# Substitutions in a nanobody modelled against a Nicotiana germin-like protein

Target, a Nicotiana germin-like protein (possibly a single domain): MGIAQLGVPNIFGTRIGVADVFNMPGLNTQGVSMARVDFDRDGLDPPYTHPRATEIIFVKEGALVAGFITTDNVFVNKLITKGEVFVFPRGLIHFQFNIGRGNATIIVAFNSQNPGVQLIAISMFASRPQILEEVVAR

Starting nanobody (VHH): EVQLVESGGGLVQAGGSLRLSCVASGITLDKNLLAWYRQPPGNERDWVATIILQYPVYADSVKGRFTVSRDNAKNTLYLQMNSLEPEDTATYYCWDSKSKIWGQGTLVTVSS

Folding the sequences together gives this model.
């Protein structure tokens, strides 16, 4: 059941292991969950939101760009490396991109047992017009 | 069939400017995370800049001097390089996150 046992990478070059209420029922009503994300070189955790949680990440290994976009369209970003922490406020569009020469790993914590995920870029590109890009750009 | 072709490299004096282009064929770039990398002579390829949607991010060594942009109508990624330094001498490559394809590179030489 450990989050270190991950499968093949997704199309963005990341492997994600999640511990939330659906696979760890003991989290029910406790208001927390965790994930581990392994990034191949040039791996991307694409723009997405967590509708029900704030996300905090800890860089276990490697170097990443971490960023989020505020409701006023301000881009907040930082280059983070091993041992550093970054916070993504609830509901904001955010991403991480591996900028290092090797693999990267982050440990993620949420203040919800079920944070939810909505991938902004994939959802808009796969099933909807590009309206969100125009709105975000304003 | 999918190709990325970089151009715009050349020899320039320190303090000068160059604009690199990366034109894609066989794939549309307009929603992808796009990046520029560079490989100095005898060294590994290093990250320079990324653009995701309209939001750029830069390596500290180039911040304030380089500007990345995209023109979706022309299916082209740009890198405007100002205030060039000899340390910027490298082969510059573009990269597309969806196809995971690299271009062939364009050489930039900055002379002192």
């Amino acid at each position: 059941m450990g989050i270190a046992q991950l499968g093949v990478p997704n199309i963005f070059g990341t492997r994600i292991g999640v511990a939330d209420v659906f696979n760890m029922p003991g989290l029910n009503t406790q208001g927390v969950s965790m994930a581990r994300v392994d990034f191949d070189r040039d791996g991307l955790d694409p723009p997405y939101t967590h509708p029900r949680a704030t996300e905090i990440i800890f860089v276990k290994e490697g170097a990443l760009v971490a960023g989020f976009i505020t409701t006023d369209n301000v881009f907040v970003n930082k280059l983070i490396t091993k041992g550093e922490v970054f916070v993504f406020p609830r509901g904001l569009i955010h991403f991480q991109f591996n900028i290092g020469r090797g693999n990267a790993t982050i440990i993620v914590a949420f203040n919800s047992q079920n944070p939810g995920v909505q991938l902004i870029a994939i959802s808009m590109f796969a099933s909807r017009p590009q309206i969100l890009e125009e709105v975000v750009a304003r | 069939e999918v190709q990325l072709v970089e151009s715009g490299g050349g020899l320039v004096q320190a303090g000068g400017s160059l604009r690199l282009s990366c034109v894609a064929s066989g794939i549309t770039l307009d929603k992808n995370l796009l990046a520029w990398y560079r490989q100095p002579p005898g060294n590994e390829r290093d990250w320079v800049a990324t653009i995701i949607l309209q939001y750029p991010v830069y390596a500290d060594s180039v911040k304030g001097r380089f500007t990345v942009s995209r023109d979706n109508a022309k299916n082209t990624l740009y890198l405007q390089m100002n205030s060039l330094e000899p340390e910027d001498t490298a082969t510059y490559y573009c990269w597309d996150s969806k196809s995971k394809i690299w271009g062939q590179g364009t050489l930039v030489t900055v002379s002192s």

The site is a hydrophobic surface of target strands (Val65, Ile69, Phe75, Phe95, Phe97), bordered by loops carrying Leu44, Pro47 and the charged Arg41, Asp42 and Arg101. The nanobody's CDR loops cover the hydrophobic part, and its framework meets the charges. Numbering is sequential along each chain and follows no antibody scheme.

Every structure and binding outcome here comes from prediction, not measurement. Each trial alters the best nanobody so far, called the parent sequence.

## Trial 1

Isoleucine 52 to valine and tyrosine 55 to phenylalanine both alter CDR2. Ile52 rests on target Pro47 and Phe95, and Tyr55 on target Ile69 and Phe75. The variant roughly matches the parent sequence in silico and is not kept. Val52 loses Pro47 while Phe55 retains both partners, suggesting that the deleted methyl and hydroxyl contribute little here.

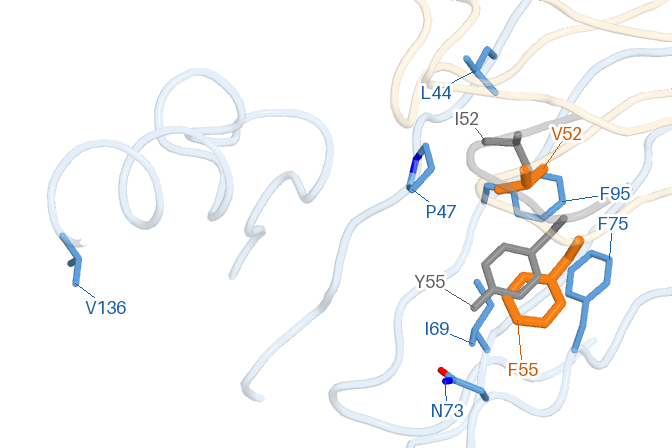
Isoleucine 52 to valine and tyrosine 55 to phenylalanine, with old side chains gray, new ones orange, and target Pro47, Ile69, Phe75 and Phe95 blue. Dashes in these pictures mark polar contacts in a single prediction; the discussion ignores those that don't recur across predictions.

## Trial 2

Leucine 33 to glutamate changes a CDR1 residue lying against target Leu44 and Phe97. It underperforms greatly in silico, and the nanobody cannot be placed reliably. The likely cost is burying a carboxylate among hydrophobic side chains.

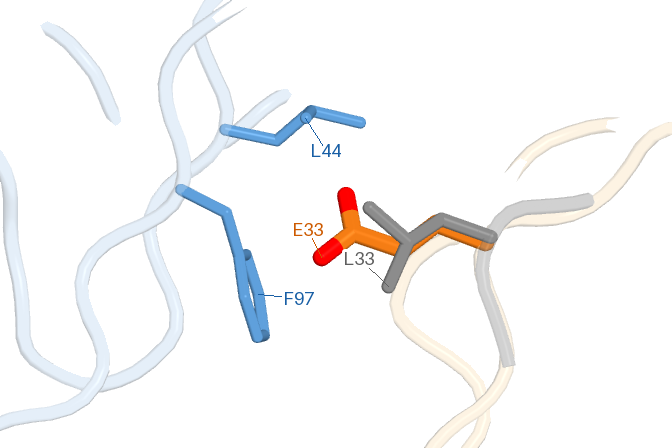
Leucine 33 to glutamate, overlaid on the parent pose beside target Leu44 and Phe97.

## Trial 3

Leucine 53 to arginine accompanies valine 57 to alanine in CDR2. Leu53 has no stable partner, whereas Val57 touches target Val65 and Phe75. In silico, the pair underperforms the parent sequence. No dependable pose emerges, and either the added charge or the reduced packing could be responsible.

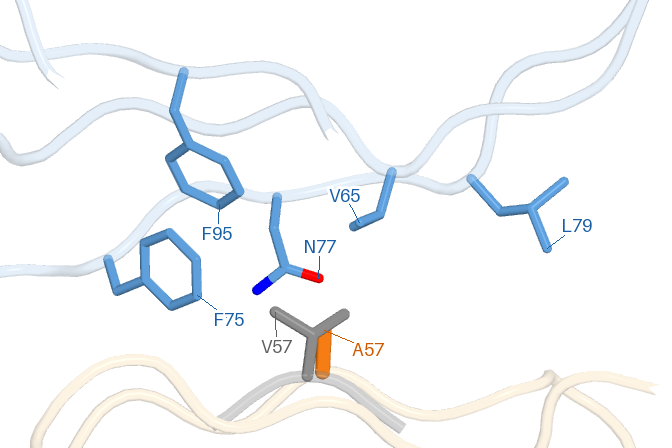
Valine 57 to alanine near target Val65, Phe75 and Asn77.

## Trial 4

Isoleucine 52 to tryptophan is combined with valine 57 to alanine. Ile52 contacts target Pro47 and Phe95, and Val57 target Val65 and Phe75. This variant outperforms in silico and becomes the parent sequence.

Trp52 keeps both partners and adds target Ile69, Ile93 and Ile120, while Ala57 only grazes Val65, Phe75 and Asn77. Elsewhere, nanobody Leu33 gains target Phe95, and nanobody Trp47 loses target Val65. The broad indole plausibly fills hydrophobic space beyond isoleucine's reach, although neither substitution is tested alone.

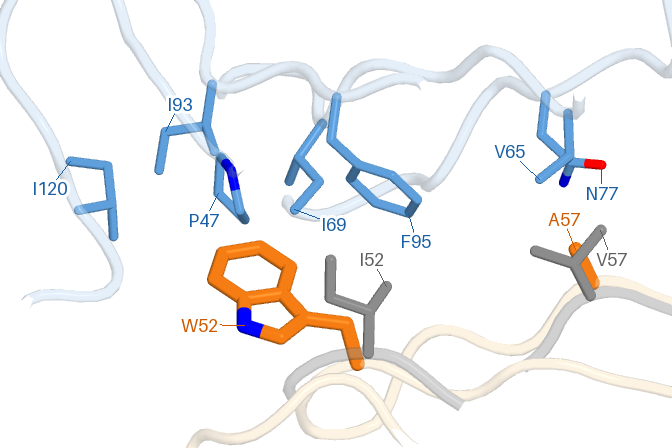
Isoleucine 52 to tryptophan and valine 57 to alanine among target Pro47, Val65, Ile69, Ile93, Phe95 and Ile120.

## Trial 5

The substitutions are tyrosine 55 to tryptophan and alanine 57 to threonine. Tyr55 lies on target Ile69 and Phe75, and Ala57 brushes target Val65, Phe75 and Asn77. The result underperforms by a wide margin in silico and has no trustworthy pose. Enlarging two neighbours of target Phe75 may crowd that strand.

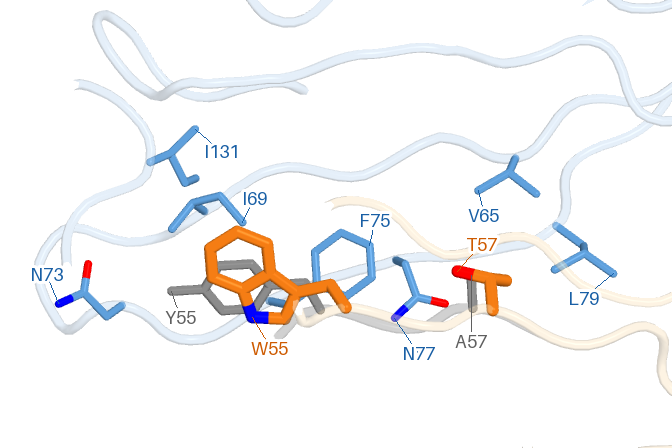
Tyrosine 55 to tryptophan and alanine 57 to threonine near target Val65, Ile69, Phe75 and Asn77.

## Trial 6

Leucine 33 to isoleucine is paired with proline 56 to lysine. Leu33 meets target Leu44, Phe95 and Phe97, while Pro56 skims target Phe75 and Asn77. Together they underperform severely in silico, leaving the pose uncertain. Branching nearer the backbone may fit poorly at 33, or losing proline may loosen CDR2.

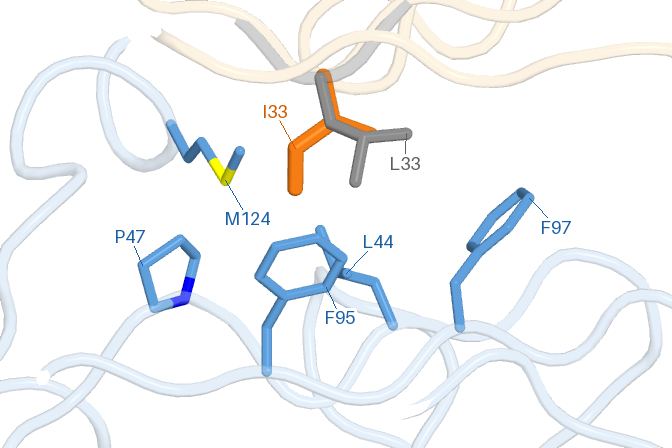
Leucine 33 to isoleucine, overlaid on the parent pose beside target Leu44, Phe95 and Phe97.

## Trial 7

Tryptophan 52 to phenylalanine comes with alanine 57 to glycine. Trp52 spans target Pro47, Ile69, Ile93, Phe95 and Ile120, and Ala57 lightly touches target Val65, Phe75 and Asn77. In silico, the variant underperforms heavily and finds no clear placement. A smaller ring may leave space unfilled, and glycine may make the backbone too mobile.

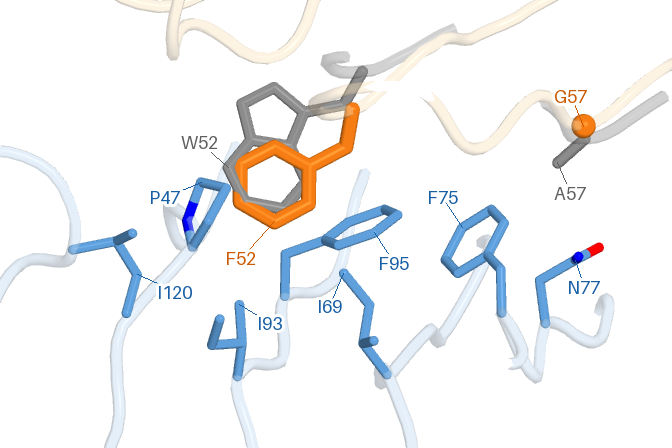
Tryptophan 52 to phenylalanine and alanine 57 to glycine with target Pro47, Ile69, Phe75, Ile93 and Phe95.

## Trial 8

Alanine 57 to serine is made alone, at the fringe of target Val65, Phe75 and Asn77. Serine underperforms alanine in silico. Its contacts cannot be assigned, but a hydroxyl beside this mostly nonpolar patch may shed water without gaining a hydrogen bond.

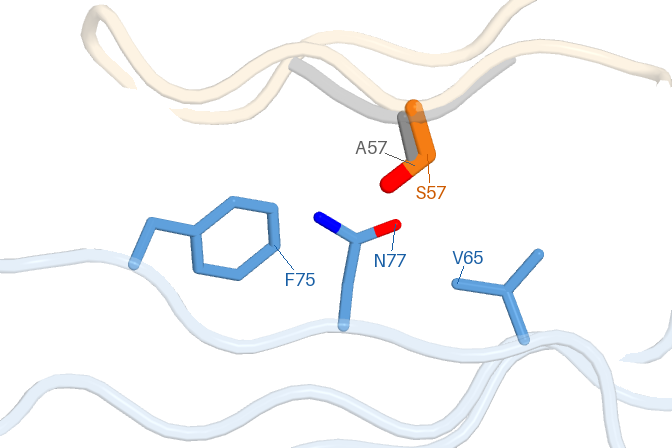
Alanine 57 to serine beside target Val65, Phe75 and Asn77.

## Trial 9

Alanine 57 to threonine is joined by lysine 100 to phenylalanine in CDR3. Ala57 borders target Val65, Phe75 and Asn77, and Lys100 hydrogen-bonds to the backbone of target Ile11. The combination greatly underperforms the parent sequence in silico, with no reliable pose. A phenyl ring cannot replace lysine as a hydrogen-bond donor, and threonine may share serine's drawback, so either could contribute.

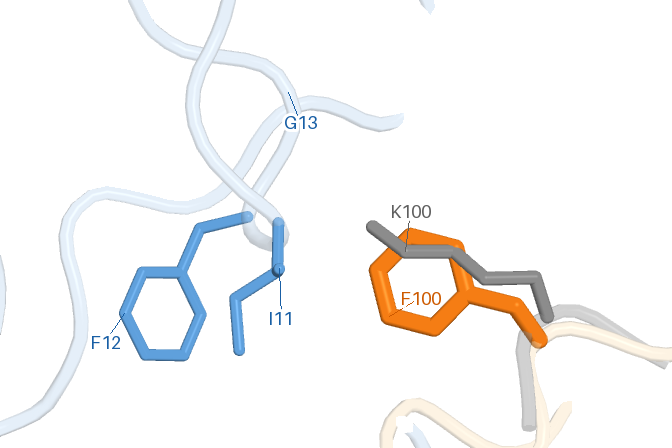
Lysine 100 to phenylalanine, overlaid on the parent pose near target Ile11, Phe12 and Gly13.

## Trial 10

Leucine 33 to phenylalanine replaces a side chain touching target Leu44, Phe95 and Phe97. It outperforms the parent sequence in silico and is carried forward. Phe33 has the same three partners, so the contacts alone do not explain the gain. A larger, flat ring may fit the target's aromatic residues more closely.

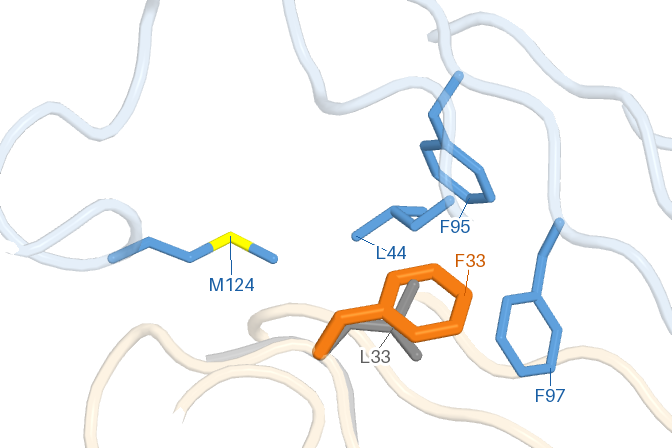
Leucine 33 to phenylalanine with target Leu44, Phe95, Phe97 and Met124.

## Trial 11

Tryptophan 52 to isoleucine and alanine 57 to valine restore the starting CDR2. Here Trp52 touches target Pro47, Ile69, Ile93 and Ile120, and Ala57 just reaches target Val65, Phe75 and Asn77. The reversion underperforms sharply in silico. The pose shifts, with Ile52 touching only target Phe95 and Val57 resting on Val65 and Phe75. The tryptophan and alanine pair thus appears to remain important alongside nanobody Phe33.

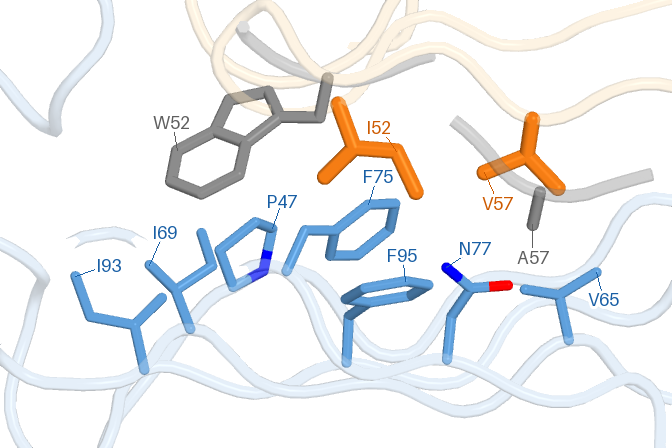
Tryptophan 52 to isoleucine and alanine 57 to valine among target Pro47, Val65, Ile69, Phe75 and Phe95.

## Trial 12

Threonine 50 to isoleucine in CDR2 accompanies serine 97 to leucine in CDR3. Thr50 makes marginal contact with target Phe97, as Ser97 does with target Leu44 and Met124. In silico the pair outperforms, and both substitutions enter the parent sequence.

Ile50 sits against target Phe95 and Phe97, and Leu97 against target Leu44 and the helix residue Phe125. Exchanging small hydroxyl side chains for aliphatic ones probably buries more hydrophobic surface, though the share of each is unknown.

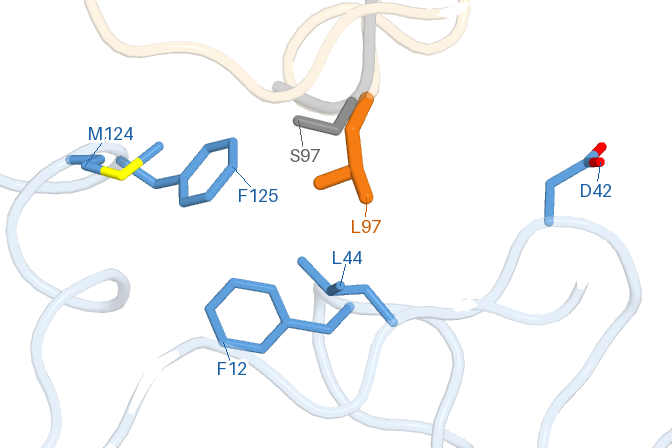
Serine 97 to leucine near target Leu44, Met124 and Phe125.

## Trial 13

Threonine 28 to serine is tried with lysine 98 to isoleucine. Thr28 has no persistent target contact, while Lys98 leans on target Phe125. Performance in silico is about level, so the parent sequence stands. Ser28 stays unengaged, and Ile98 meets target Ser123 and Met124 instead of Phe125, apparently an even exchange.

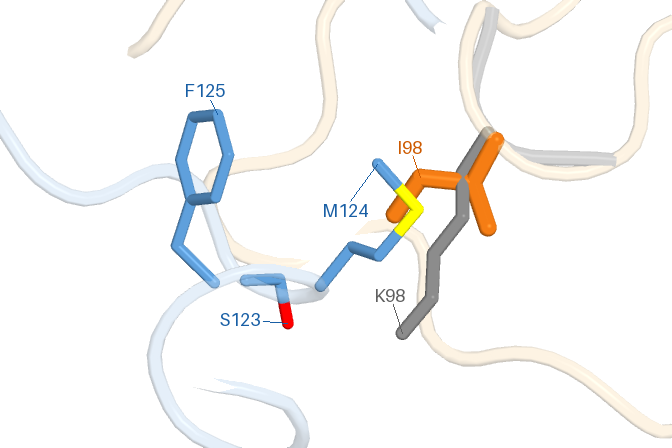
Lysine 98 to isoleucine beside target Ser123, Met124 and Phe125.

## Trial 14

Leucine 97 to aspartate alters the contact with target Leu44 and Phe125. The variant underperforms drastically in silico. Asp97 only brushes target Phe12, Asp42 and Leu44. Lost hydrophobic packing and repulsion from Asp42 are both plausible causes.

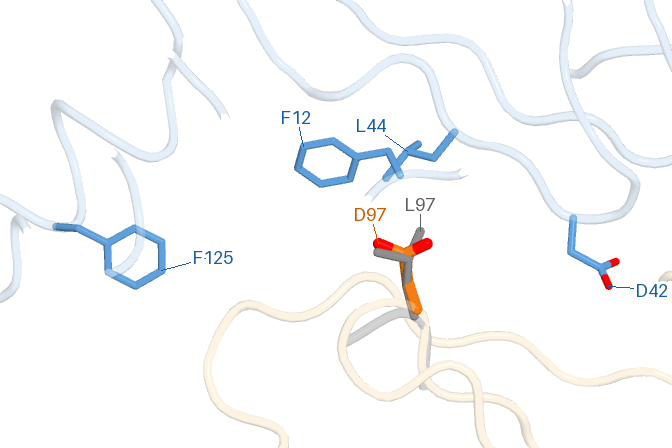
Leucine 97 to aspartate among target Phe12, Asp42, Leu44 and Phe125.

## Trial 15

Phenylalanine 33 to proline is combined with lysine 100 to arginine. Phe33 now contacts target Leu44, Pro47 and Phe95, and Lys100 bonds to the target's Ile11 backbone. These substitutions underperform greatly in silico and yield no credible pose. Proline removes the aromatic ring and may distort CDR1, but an effect of arginine cannot be excluded.

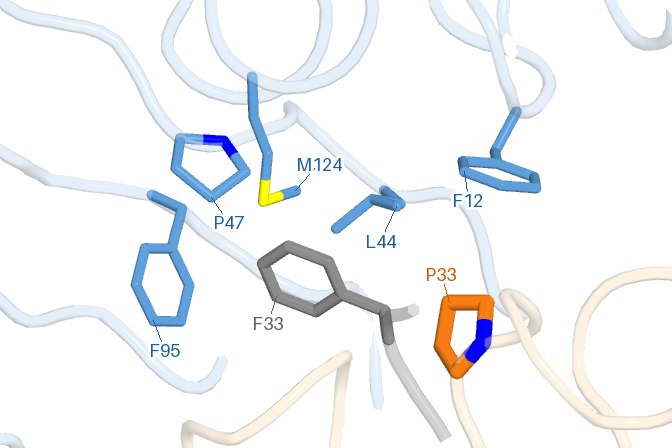
Phenylalanine 33 to proline near target Leu44, Pro47 and Phe95.

## Trial 16

Tyrosine 55 to glutamate is paired with leucine 97 to valine. Tyr55 covers target Ile69 and Phe75 and hydrogen-bonds to Asn73, while Leu97 touches target Leu44 and Phe125. In silico, the variant underperforms the parent sequence by a large margin.

Glu55 retains only target Phe75, and Val97 only target Leu44. Nanobody Ile50 also loses target Phe95, although nanobody Tyr37 gains target Phe97. Thinner packing at both substituted positions probably contributes.

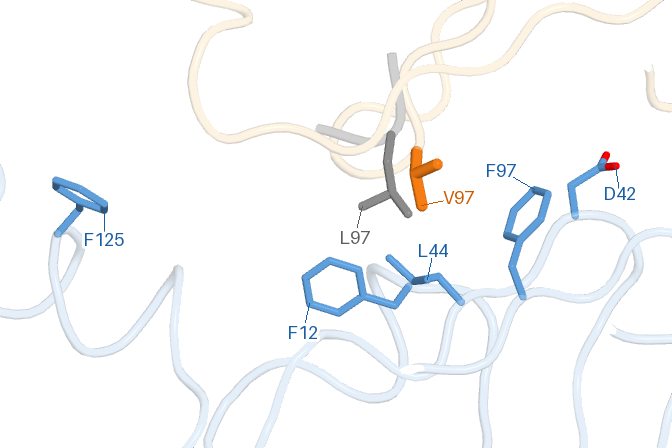
Leucine 97 to valine with target Leu44, Phe97 and Phe125.

## The resulting design

The best design, from trial 12, far outperforms the starting nanobody in silico. It carries leucine 33 to phenylalanine, threonine 50 to isoleucine, isoleucine 52 to tryptophan, valine 57 to alanine and serine 97 to leucine.

Final sequence: EVQLVESGGGLVQAGGSLRLSCVASGITLDKNFLAWYRQPPGNERDWVAIIWLQYPAYADSVKGRFTVSRDNAKNTLYLQMNSLEPEDTATYYCWDLKSKIWGQGTLVTVSS

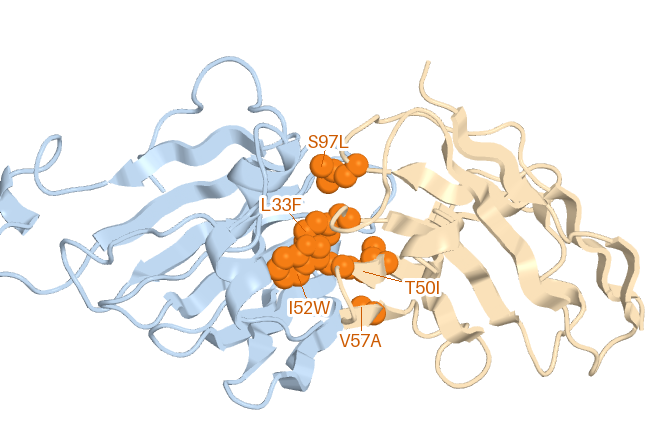
The final complex, with the target pale blue, the nanobody pale orange, and side chains that differ from the start as orange spheres.

## What the target wants from a binder

The predictions favor broad hydrophobic coverage around target Leu44, Phe95 and Phe97. On the nanobody, this means phenylalanine at 33, tryptophan at 52 together with a small alanine at 57, and aliphatic isoleucine and leucine at 50 and 97. An aromatic ring at 55 covers target Ile69 and Phe75.

Polar contacts border this modelled core. Nanobody Glu44 and Asp46 form salt bridges with target Arg41 and Arg101, respectively, and nanobody Tyr37 and Lys100 hydrogen-bond to target Asp42 and the Ile11 backbone. None of these is tested in isolation. Nanobody positions 28 and 98 appear tolerant.

The predictions disfavor acidic side chains at nanobody positions 33 and 97, and serine at 57. Paired substitutions also argue, less directly, against shrinking Trp52 or Leu97, placing proline at 33, or placing glutamate or tryptophan at 55.